The target was a TusA family sulfurtransferase from Cellvibrio.

Target sequence: MKDQEAGIPAALKVVESAAALNCPVNLEVDARQLACPLPLLKAKQGLRALAVGELLRVWSTDAGSLKDFVSFAHITGQVLEGFYGQDGYYCFLIRKQS

Starting antibody Fv, with VH and VL each numbered sequentially: VH: QVQLQQSDAELVKPGASVKISCKASGYDLTESLIHWVKQKPEQGLEWIGYILPVLGLIKYNEKFKGKATLTADKSSSTAYMQLNSLTSEDSAVYFCKMNSDDYWGQGTTLTVSS VL: DIVMTQSQKFMSTSLGNRVSVTCKASQNVNSLLAWFQQKPGQSPKTLIYSASNRNSGVPDRFTGSGSGTDFTLTINNVQSEDLAEYFCQQSTGFPRTFGGGTKLEIK

Here is the predicted structure of the unmutated complex.
Amino acid sequence: MKDQEAGIPAALKVVESAAALNCPVNLEVDARQLACPLPLLKAKQGLRALAVGELLRVWSTDAGSLKDFVSFAHITGQVLEGFYGQDGYYCFLIRKQS
Amino acid sequence: QVQLQQSDAELVKPGASVKISCKASGYDLTESLIHWVKQKPEQGLEWIGYILPVLGLIKYNEKFKGKATLTADKSSSTAYMQLNSLTSEDSAVYFCKMNSDDYWGQGTTLTVSS
Amino acid sequence: DIVMTQSQKFMSTSLGNRVSVTCKASQNVNSLLAWFQQKPGQSPKTLIYSASNRNSGVPDRFTGSGSGTDFTLTINNVQSEDLAEYFCQQSTGFPRTFGGGTKLEIK
Repeated sequence: MKDQEAGIPAALKVVESAAALNCPVNLEVDARQLACPLPLLKAKQGLRALAVGELLRVWSTDAGSLKDFVSFAHITGQVLEGFYGQDGYYCFLIRKQS
Repeated sequence: QVQLQQSDAELVKPGASVKISCKASGYDLTESLIHWVKQKPEQGLEWIGYILPVLGLIKYNEKFKGKATLTADKSSSTAYMQLNSLTSEDSAVYFCKMNSDDYWGQGTTLTVSS
Repeated sequence: DIVMTQSQKFMSTSLGNRVSVTCKASQNVNSLLAWFQQKPGQSPKTLIYSASNRNSGVPDRFTGSGSGTDFTLTINNVQSEDLAEYFCQQSTGFPRTFGGGTKLEIK
């Protein structure tokens, strides 16, 4: 059940940092208490509205979020610049690339 | 093609309120991050805030909290900015602008005169 | 607030010349810096986004450069239609802030 590290491809190195909590962002999306697929849907809607180079922060409490957001960033060509995970929640930083 | 049409110029008395509209044609405004900007002659441009209707997200420049209220009507694809307790300092041209595109509204001139 | 400073309020030049409009941020804004052109009586128009990327339809004689705190809009081969005010905007921090503008006049 604890396969977070196993779900991250080595080429998609994402550094956990508490700085992700307070990094200035262009748009903040609170998807806590939402189940899959809603956190990703809201992140997609946020990124669609952002310009290239702008930064999105997404909050999620869904257990599969790290794997989901790493995979999402890889598939869509967006950059997952960082994340923070603490007892029951995640915070992701995603930079709009295209 | 996307065009942003704003409501007409307004001449109002101090203490009144005004509601400026910004309507997209040919595009669903509710999925766009819409900014509002104030331009005073010789004082330049100030960012008021933004609204992203599809997610219900609104952010204000602290200077304009309590002065401006941003809303949107999804059915009419129209964004609104209400300005309250008007003074002569609120006389300006107000623009709406889409975040990720090159489209600005034509501007709405507000004149607050006693 | 991040203060954006355009130290030259007015610039005067002749057709065909090269001019540079500068913009300085009070703190690092990375590359989230846009340049706008506003002709008299008109809405602003985006020339450059992300410091150096020309917006669609903008002539290649407009170029943006810089990162961090120091940014430049360069207009090569100035044309009569370039008579306008130019201003920068940062979008790294909130509130988003604009420079005070630089009015370009053509002799």

All structures and binding outcomes described here are computed predictions rather than measurements.

## Trial 1: VH N99L

As a result of VH N99L, predicted affinity fell sharply. In CDR-H3, N99 had hydrogen-bonded to the backbone of target A49 and to target E54. Leucine's side chain can form neither bond, which probably explains the loss, although the variant could not be placed reliably on the target. The starting design remained the template, the best design so far and the basis for the next mutation.

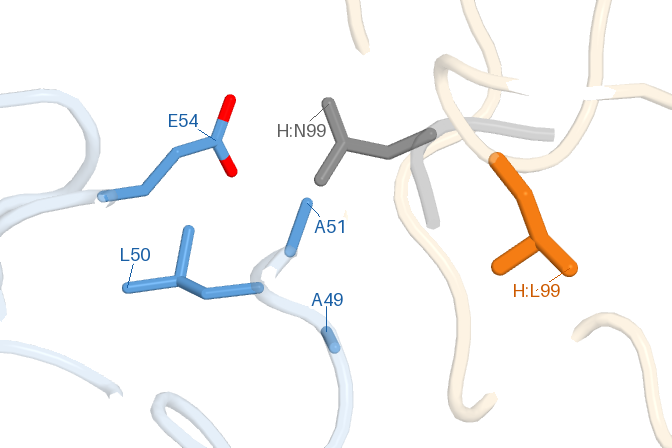
VH N99L laid onto the earlier design's pose, with the old side chain in gray, the new one in orange, and target A49, L50, A51 and E54 in blue. The close-ups each come from a single predicted structure, whose polar contacts are dashed; the text follows the consensus of the predictions, so the two can differ.

## Trial 2: VL G93N

All told, the VL G93N variant was predicted to bind more strongly. Glycine at this CDR-L3 position had made no consistent contact, whereas asparagine rested against P24 in a target loop. The gain likely came from placing a side chain where there had been none. This variant became the template.

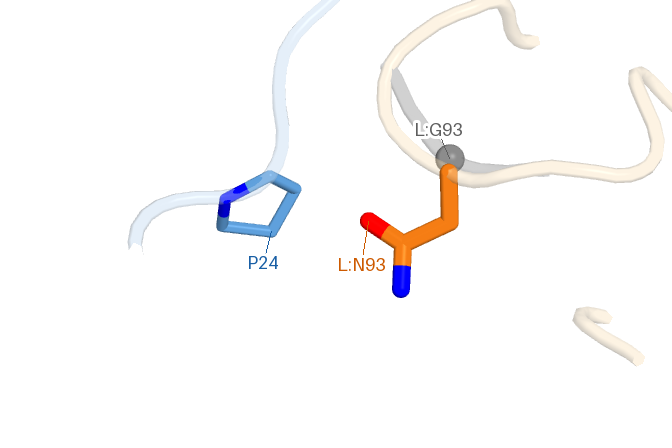
VL G93N with target P24.

## Trial 3: VH V54S

The binder with VH V54S underperformed the template in predicted binding. V54, in CDR-H2, had leaned against Q45 on a target helix, and serine lost that contact. Even a polar residue like glutamine offers methylene groups for packing, and serine was probably too small and polar to use them. V54 was retained.

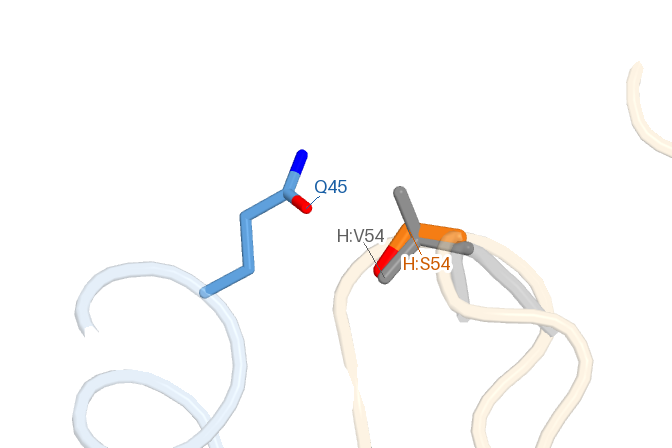
VH V54S with target Q45.

## Trial 4: VH L57V and VL T92Y

After VH L57V and VL T92Y, the binder was expected to bind more tightly. In CDR-H2, valine preserved leucine's contact with target L27. In CDR-L3, threonine had only grazed target P24 and V25, while tyrosine settled against P24, a favorable pairing of aromatic and proline rings.

Two contacts of the starting design also returned: the hydrogen bond from VH Y50 to the target N26 backbone, and VL L32 against target E54. Neither mutation could take sole credit, and both entered the template.

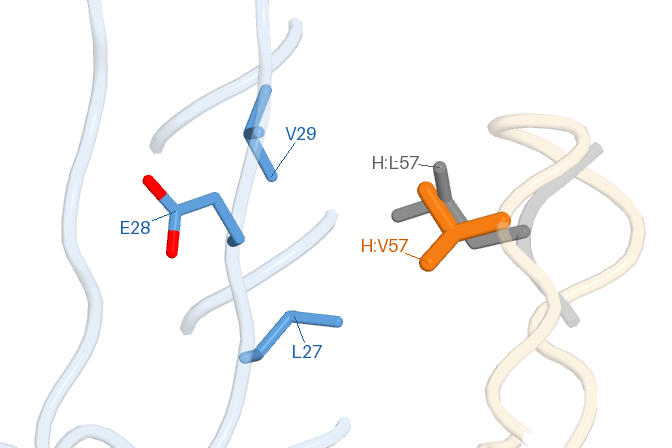
VH L57V with target L27, E28 and V29.

## Trial 5: VL S91K

VL S91K greatly weakened modelled binding. The backbone of S91, in CDR-L3, had hydrogen-bonded to target N26, which lysine only brushed. VH Y50 also lost its bond to N26, VH V57 left target L27, and VL L32 left target G53. Such widespread losses suggested that the long, charged side chain unsettled the fit of both chains. The template was unchanged.

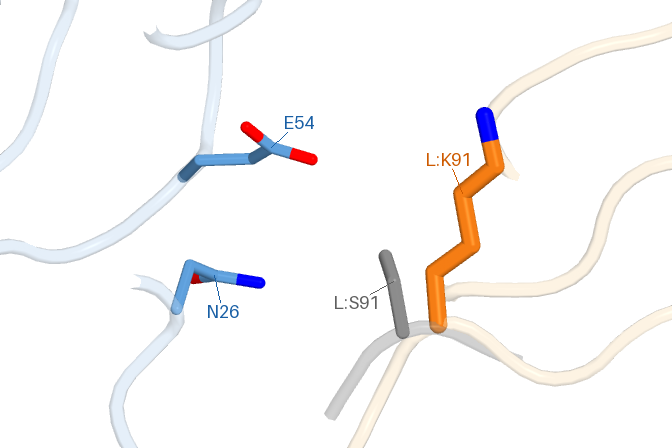
VL S91K with target N26 and E54.

## Trial 6: VL S52N and VL S91H

With VL S52N and VL S91H, predicted affinity held about steady. VL position 52, in CDR-L2, had no lasting contact either way. H91 kept the backbone bond to target N26 and both hydrogen-bonded to and lay against target E54. A larger residue could thus apparently fit here if the backbone bond survived, though the contacts did not explain why the additions brought no gain. Neither mutation was kept.

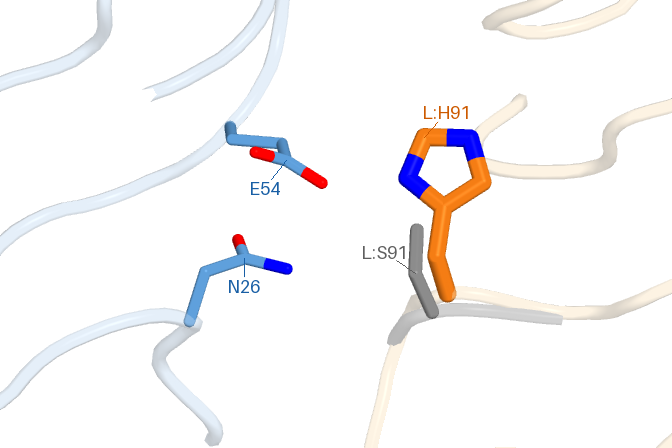
VL S91H with target N26 and E54.

## Trial 7: VL F94L

Overall, the VL F94L variant bound more weakly in the model. The ring of F94, in CDR-L3, had rested against target N26, whereas leucine only skimmed target V25 and N26. Both side chains are hydrophobic, so the broad, flat shape of phenylalanine was probably what mattered. F94 stayed.

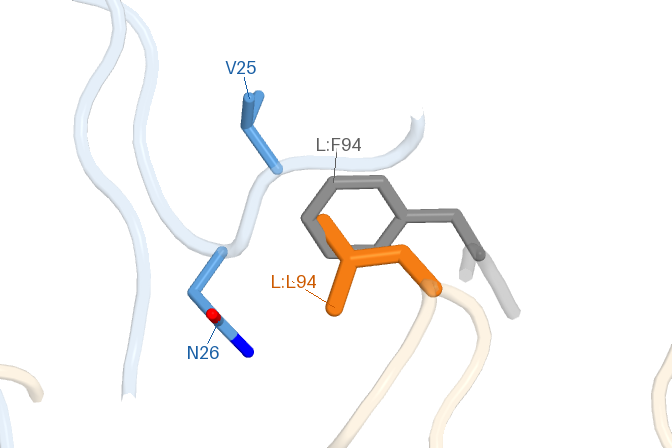
VL F94L with target V25 and N26.

## Trial 8: VH N99P and VL Y92T

The binder with VH N99P and VL Y92T was predicted to fall far short of the template. Proline lost both hydrogen bonds to target A49 and E54, and the restored threonine made only glancing contact with target P24. VL L32 also left E54, and a new contact between VH L33 and A49 did not compensate. The result echoed N99L, but either mutation could have contributed, and both were dropped.

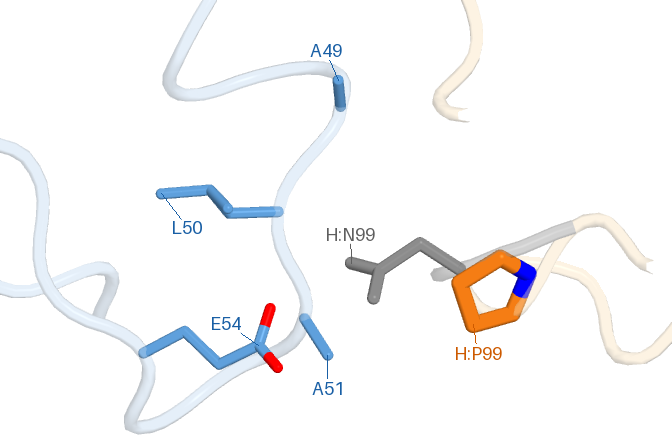
VH N99P with target A49, L50, A51 and E54.

## Trial 9: VH V57I

After VH V57I, the binder was expected to bind much as before. Isoleucine met target L27 just as valine had, and its extra carbon added no new partner. This hydrophobic spot on a target strand seemed to accept either side chain. The template kept valine.

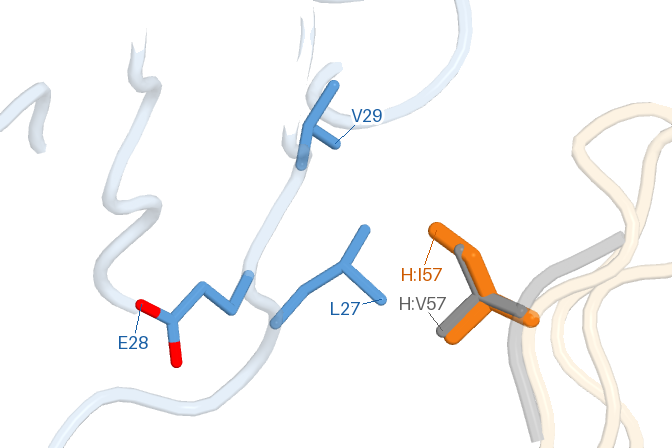
VH V57I with target L27, E28 and V29.

## Trial 10: VH V57L and VH N99D

Together, VH V57L and VH N99D weakened predicted binding. Leucine still contacted target L27. Aspartate traded asparagine's two hydrogen bonds for one to the target A51 backbone and put a negative charge near target E54, while VH Y50 lost its bond to target N26. Charge repulsion was a plausible cause, although the return to leucine might also have cost something. Neither mutation was carried forward.

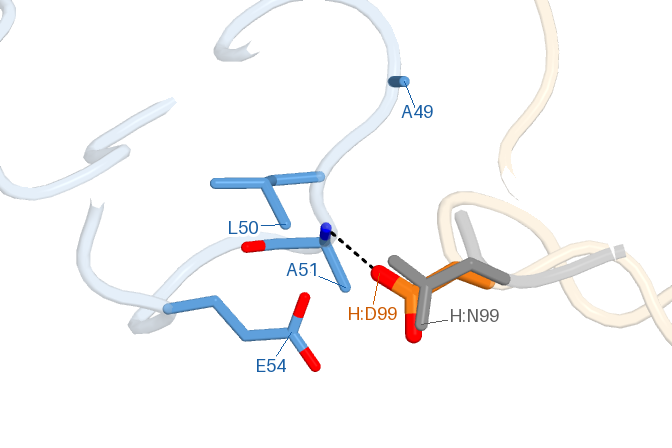
VH N99D with target A49, L50, A51 and E54.

## Trial 11: VH L55I and VH V57I

As a result of VH L55I and VH V57I, computed affinity decreased. I55, in CDR-H2, touched target K42 and Q45 as leucine had, and I57 reached target V29 as well as L27. However, VH E31 lost a salt bridge with target R48, and VH L52 slipped off L27.

Since V57I alone had been neutral, L55I or its combination with V57I was the likely cause. Branching closer to the backbone may have shifted the loop against the target helix. The template stayed as it was.

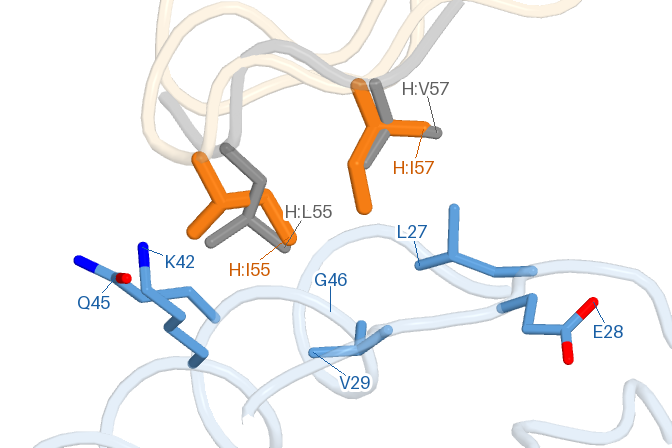
VH L55I and VH V57I with target L27, E28, V29, K42, Q45 and G46.

## Trial 12: VH Y50F and VH L55F

Taken as a whole, the variant with VH Y50F and VH L55F was predicted to bind more weakly. F50, in CDR-H2, still lay against target L27 but lacked the hydroxyl for bonding to the target N26 backbone. F55 added target V29 and G46 to its contacts with K42 and Q45, and VL Y49 gained target V52.

Meanwhile, VH V54 lost Q45 and VH V57 lost L27, so the larger ring may have displaced its neighbors. That effect could not be separated from the missing hydrogen bond. Both mutations were discarded.

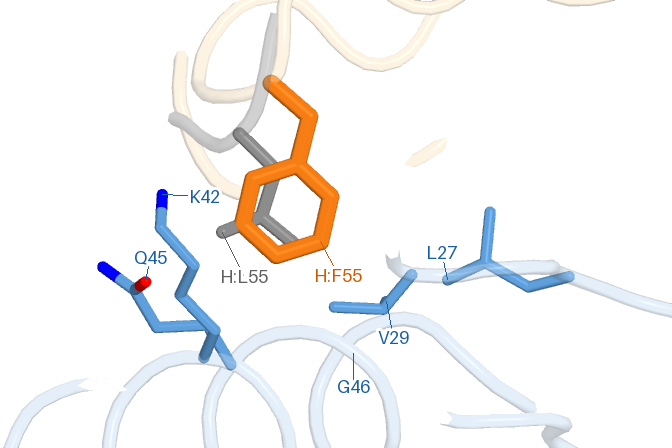
VH L55F with target L27, V29, K42, Q45 and G46.

## Trial 13: VH E31F and VL L32N

The binder with VH E31F and VL L32N greatly underperformed the template in the predictions. In CDR-H1, phenylalanine replaced the salt bridge to target R48 with a packing contact. In CDR-L1, leucine had covered target G53 and E54, but asparagine only brushed target N26 and G53. VL R96 also lost its salt bridge with E54, and VH L52 left target L27. Losing two salt bridges plausibly drove the decline, and neither mutation was adopted.

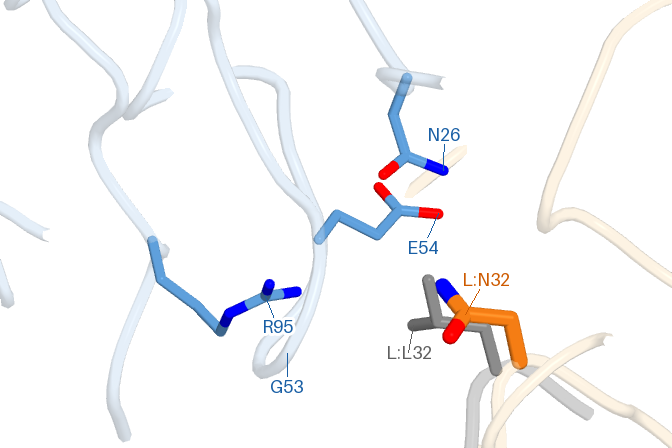
VL L32N with target N26, G53, E54 and R95.

## Trial 14: VH E31W and VH N99V

After VH E31W and VH N99V, the binder was expected to bind far more loosely. The model gave no dependable arrangement for the complex, so the new contacts were unknown. Tryptophan cannot form a salt bridge with target R48, and valine's side chain cannot hydrogen-bond to target A49 or E54. Given N99L, the second change might have been enough on its own. The template was retained.

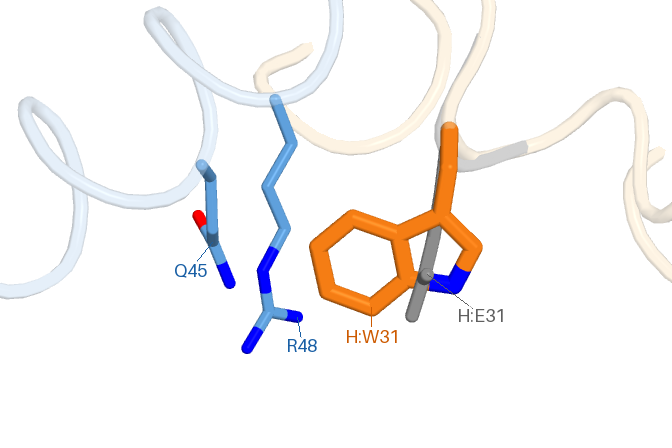
VH E31W with target Q45 and R48.

## Trial 15: VL L32V

VL L32V markedly weakened predicted binding. The shorter valine lost leucine's contacts with target G53 and E54. The salt bridges from VL R96 to E54 and from VH E31 to target R48 disappeared too, as did the contact of VL F94 with target N26. R96 had also let go of E54 in the L32N variant, suggesting that leucine's reach helped hold this region together. L32 was kept.

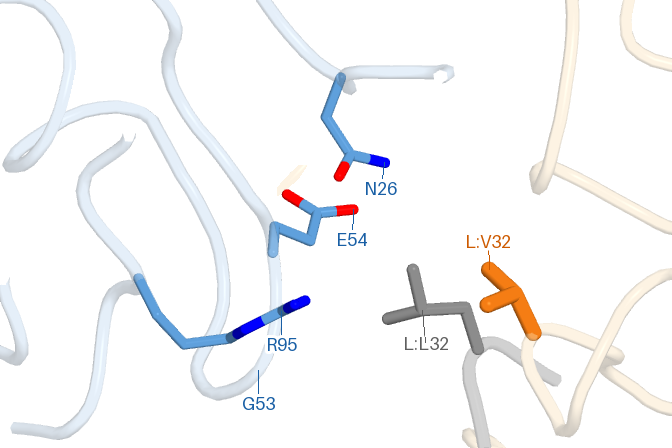
VL L32V with target N26, G53, E54 and R95.

## Trial 16: VL N53L

With VL N53L, computed affinity was essentially unchanged. Asparagine at this CDR-L2 position had made no regular contact, and leucine only grazed target V52, while VL L32 lost its contact with target G53. The position was probably too peripheral for added hydrophobicity to help. The mutation was not kept.

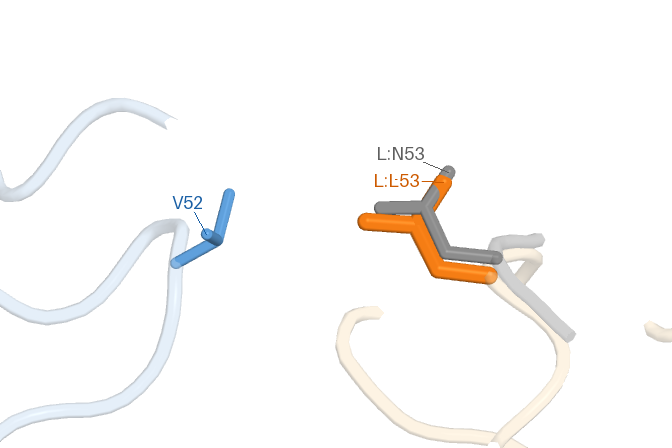
VL N53L with target V52.

## The final design and what the target favors

The best design was the template from trial 4, carrying VH L57V, VL T92Y and VL G93N. It was predicted to bind far more strongly than the starting design, with a confidently modelled interface.

Final sequences: VH: QVQLQQSDAELVKPGASVKISCKASGYDLTESLIHWVKQKPEQGLEWIGYILPVLGVIKYNEKFKGKATLTADKSSSTAYMQLNSLTSEDSAVYFCKMNSDDYWGQGTTLTVSS VL: DIVMTQSQKFMSTSLGNRVSVTCKASQNVNSLLAWFQQKPGQSPKTLIYSASNRNSGVPDRFTGSGSGTDFTLTINNVQSEDLAEYFCQQSYNFPRTFGGGTKLEIK

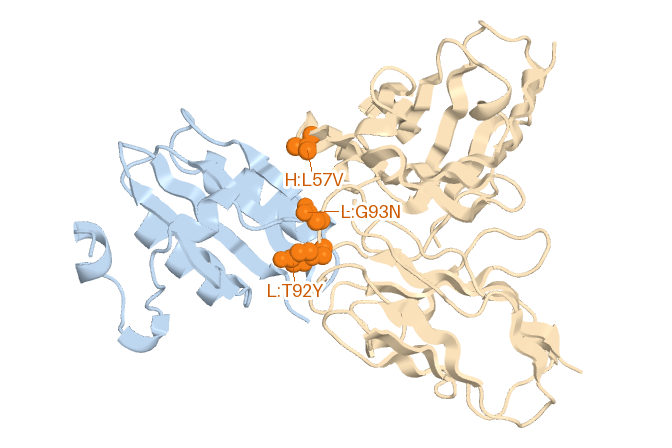
The whole final complex, with the target in pale blue, the binder in pale orange, and side chains that differ from the start as orange spheres.

Around target A49 and E54, the predictions favored a neutral hydrogen-bonding asparagine at VH 99, a full-length leucine at VL 32 and a positive arginine at VL 96. Nearby, VL S50 bonded to the target V52 backbone, and the negative VH E31 paired with target R48.

Along the target loop from P24 to N26, the predictions favored VL Y92 and N93 against the proline and an aromatic ring at VL 94. They also favored preserving the hydrogen bonds to N26 from VH Y50 and the backbone of VL 91. Target L27 and the helix from K42 to A49 suited the aliphatic VH residues L52, V54, L55 and either valine or isoleucine at 57.

The predictions disfavored replacing VH N99, shortening VL L32, putting lysine at VL 91, and shrinking VH V54 or VL F94. Variants that changed VH E31, Y50 or L55 also fared worse, though always alongside another mutation. Added contacts were no guarantee of improvement, and the predictions favored those that left the existing hydrogen bonds and salt bridges intact.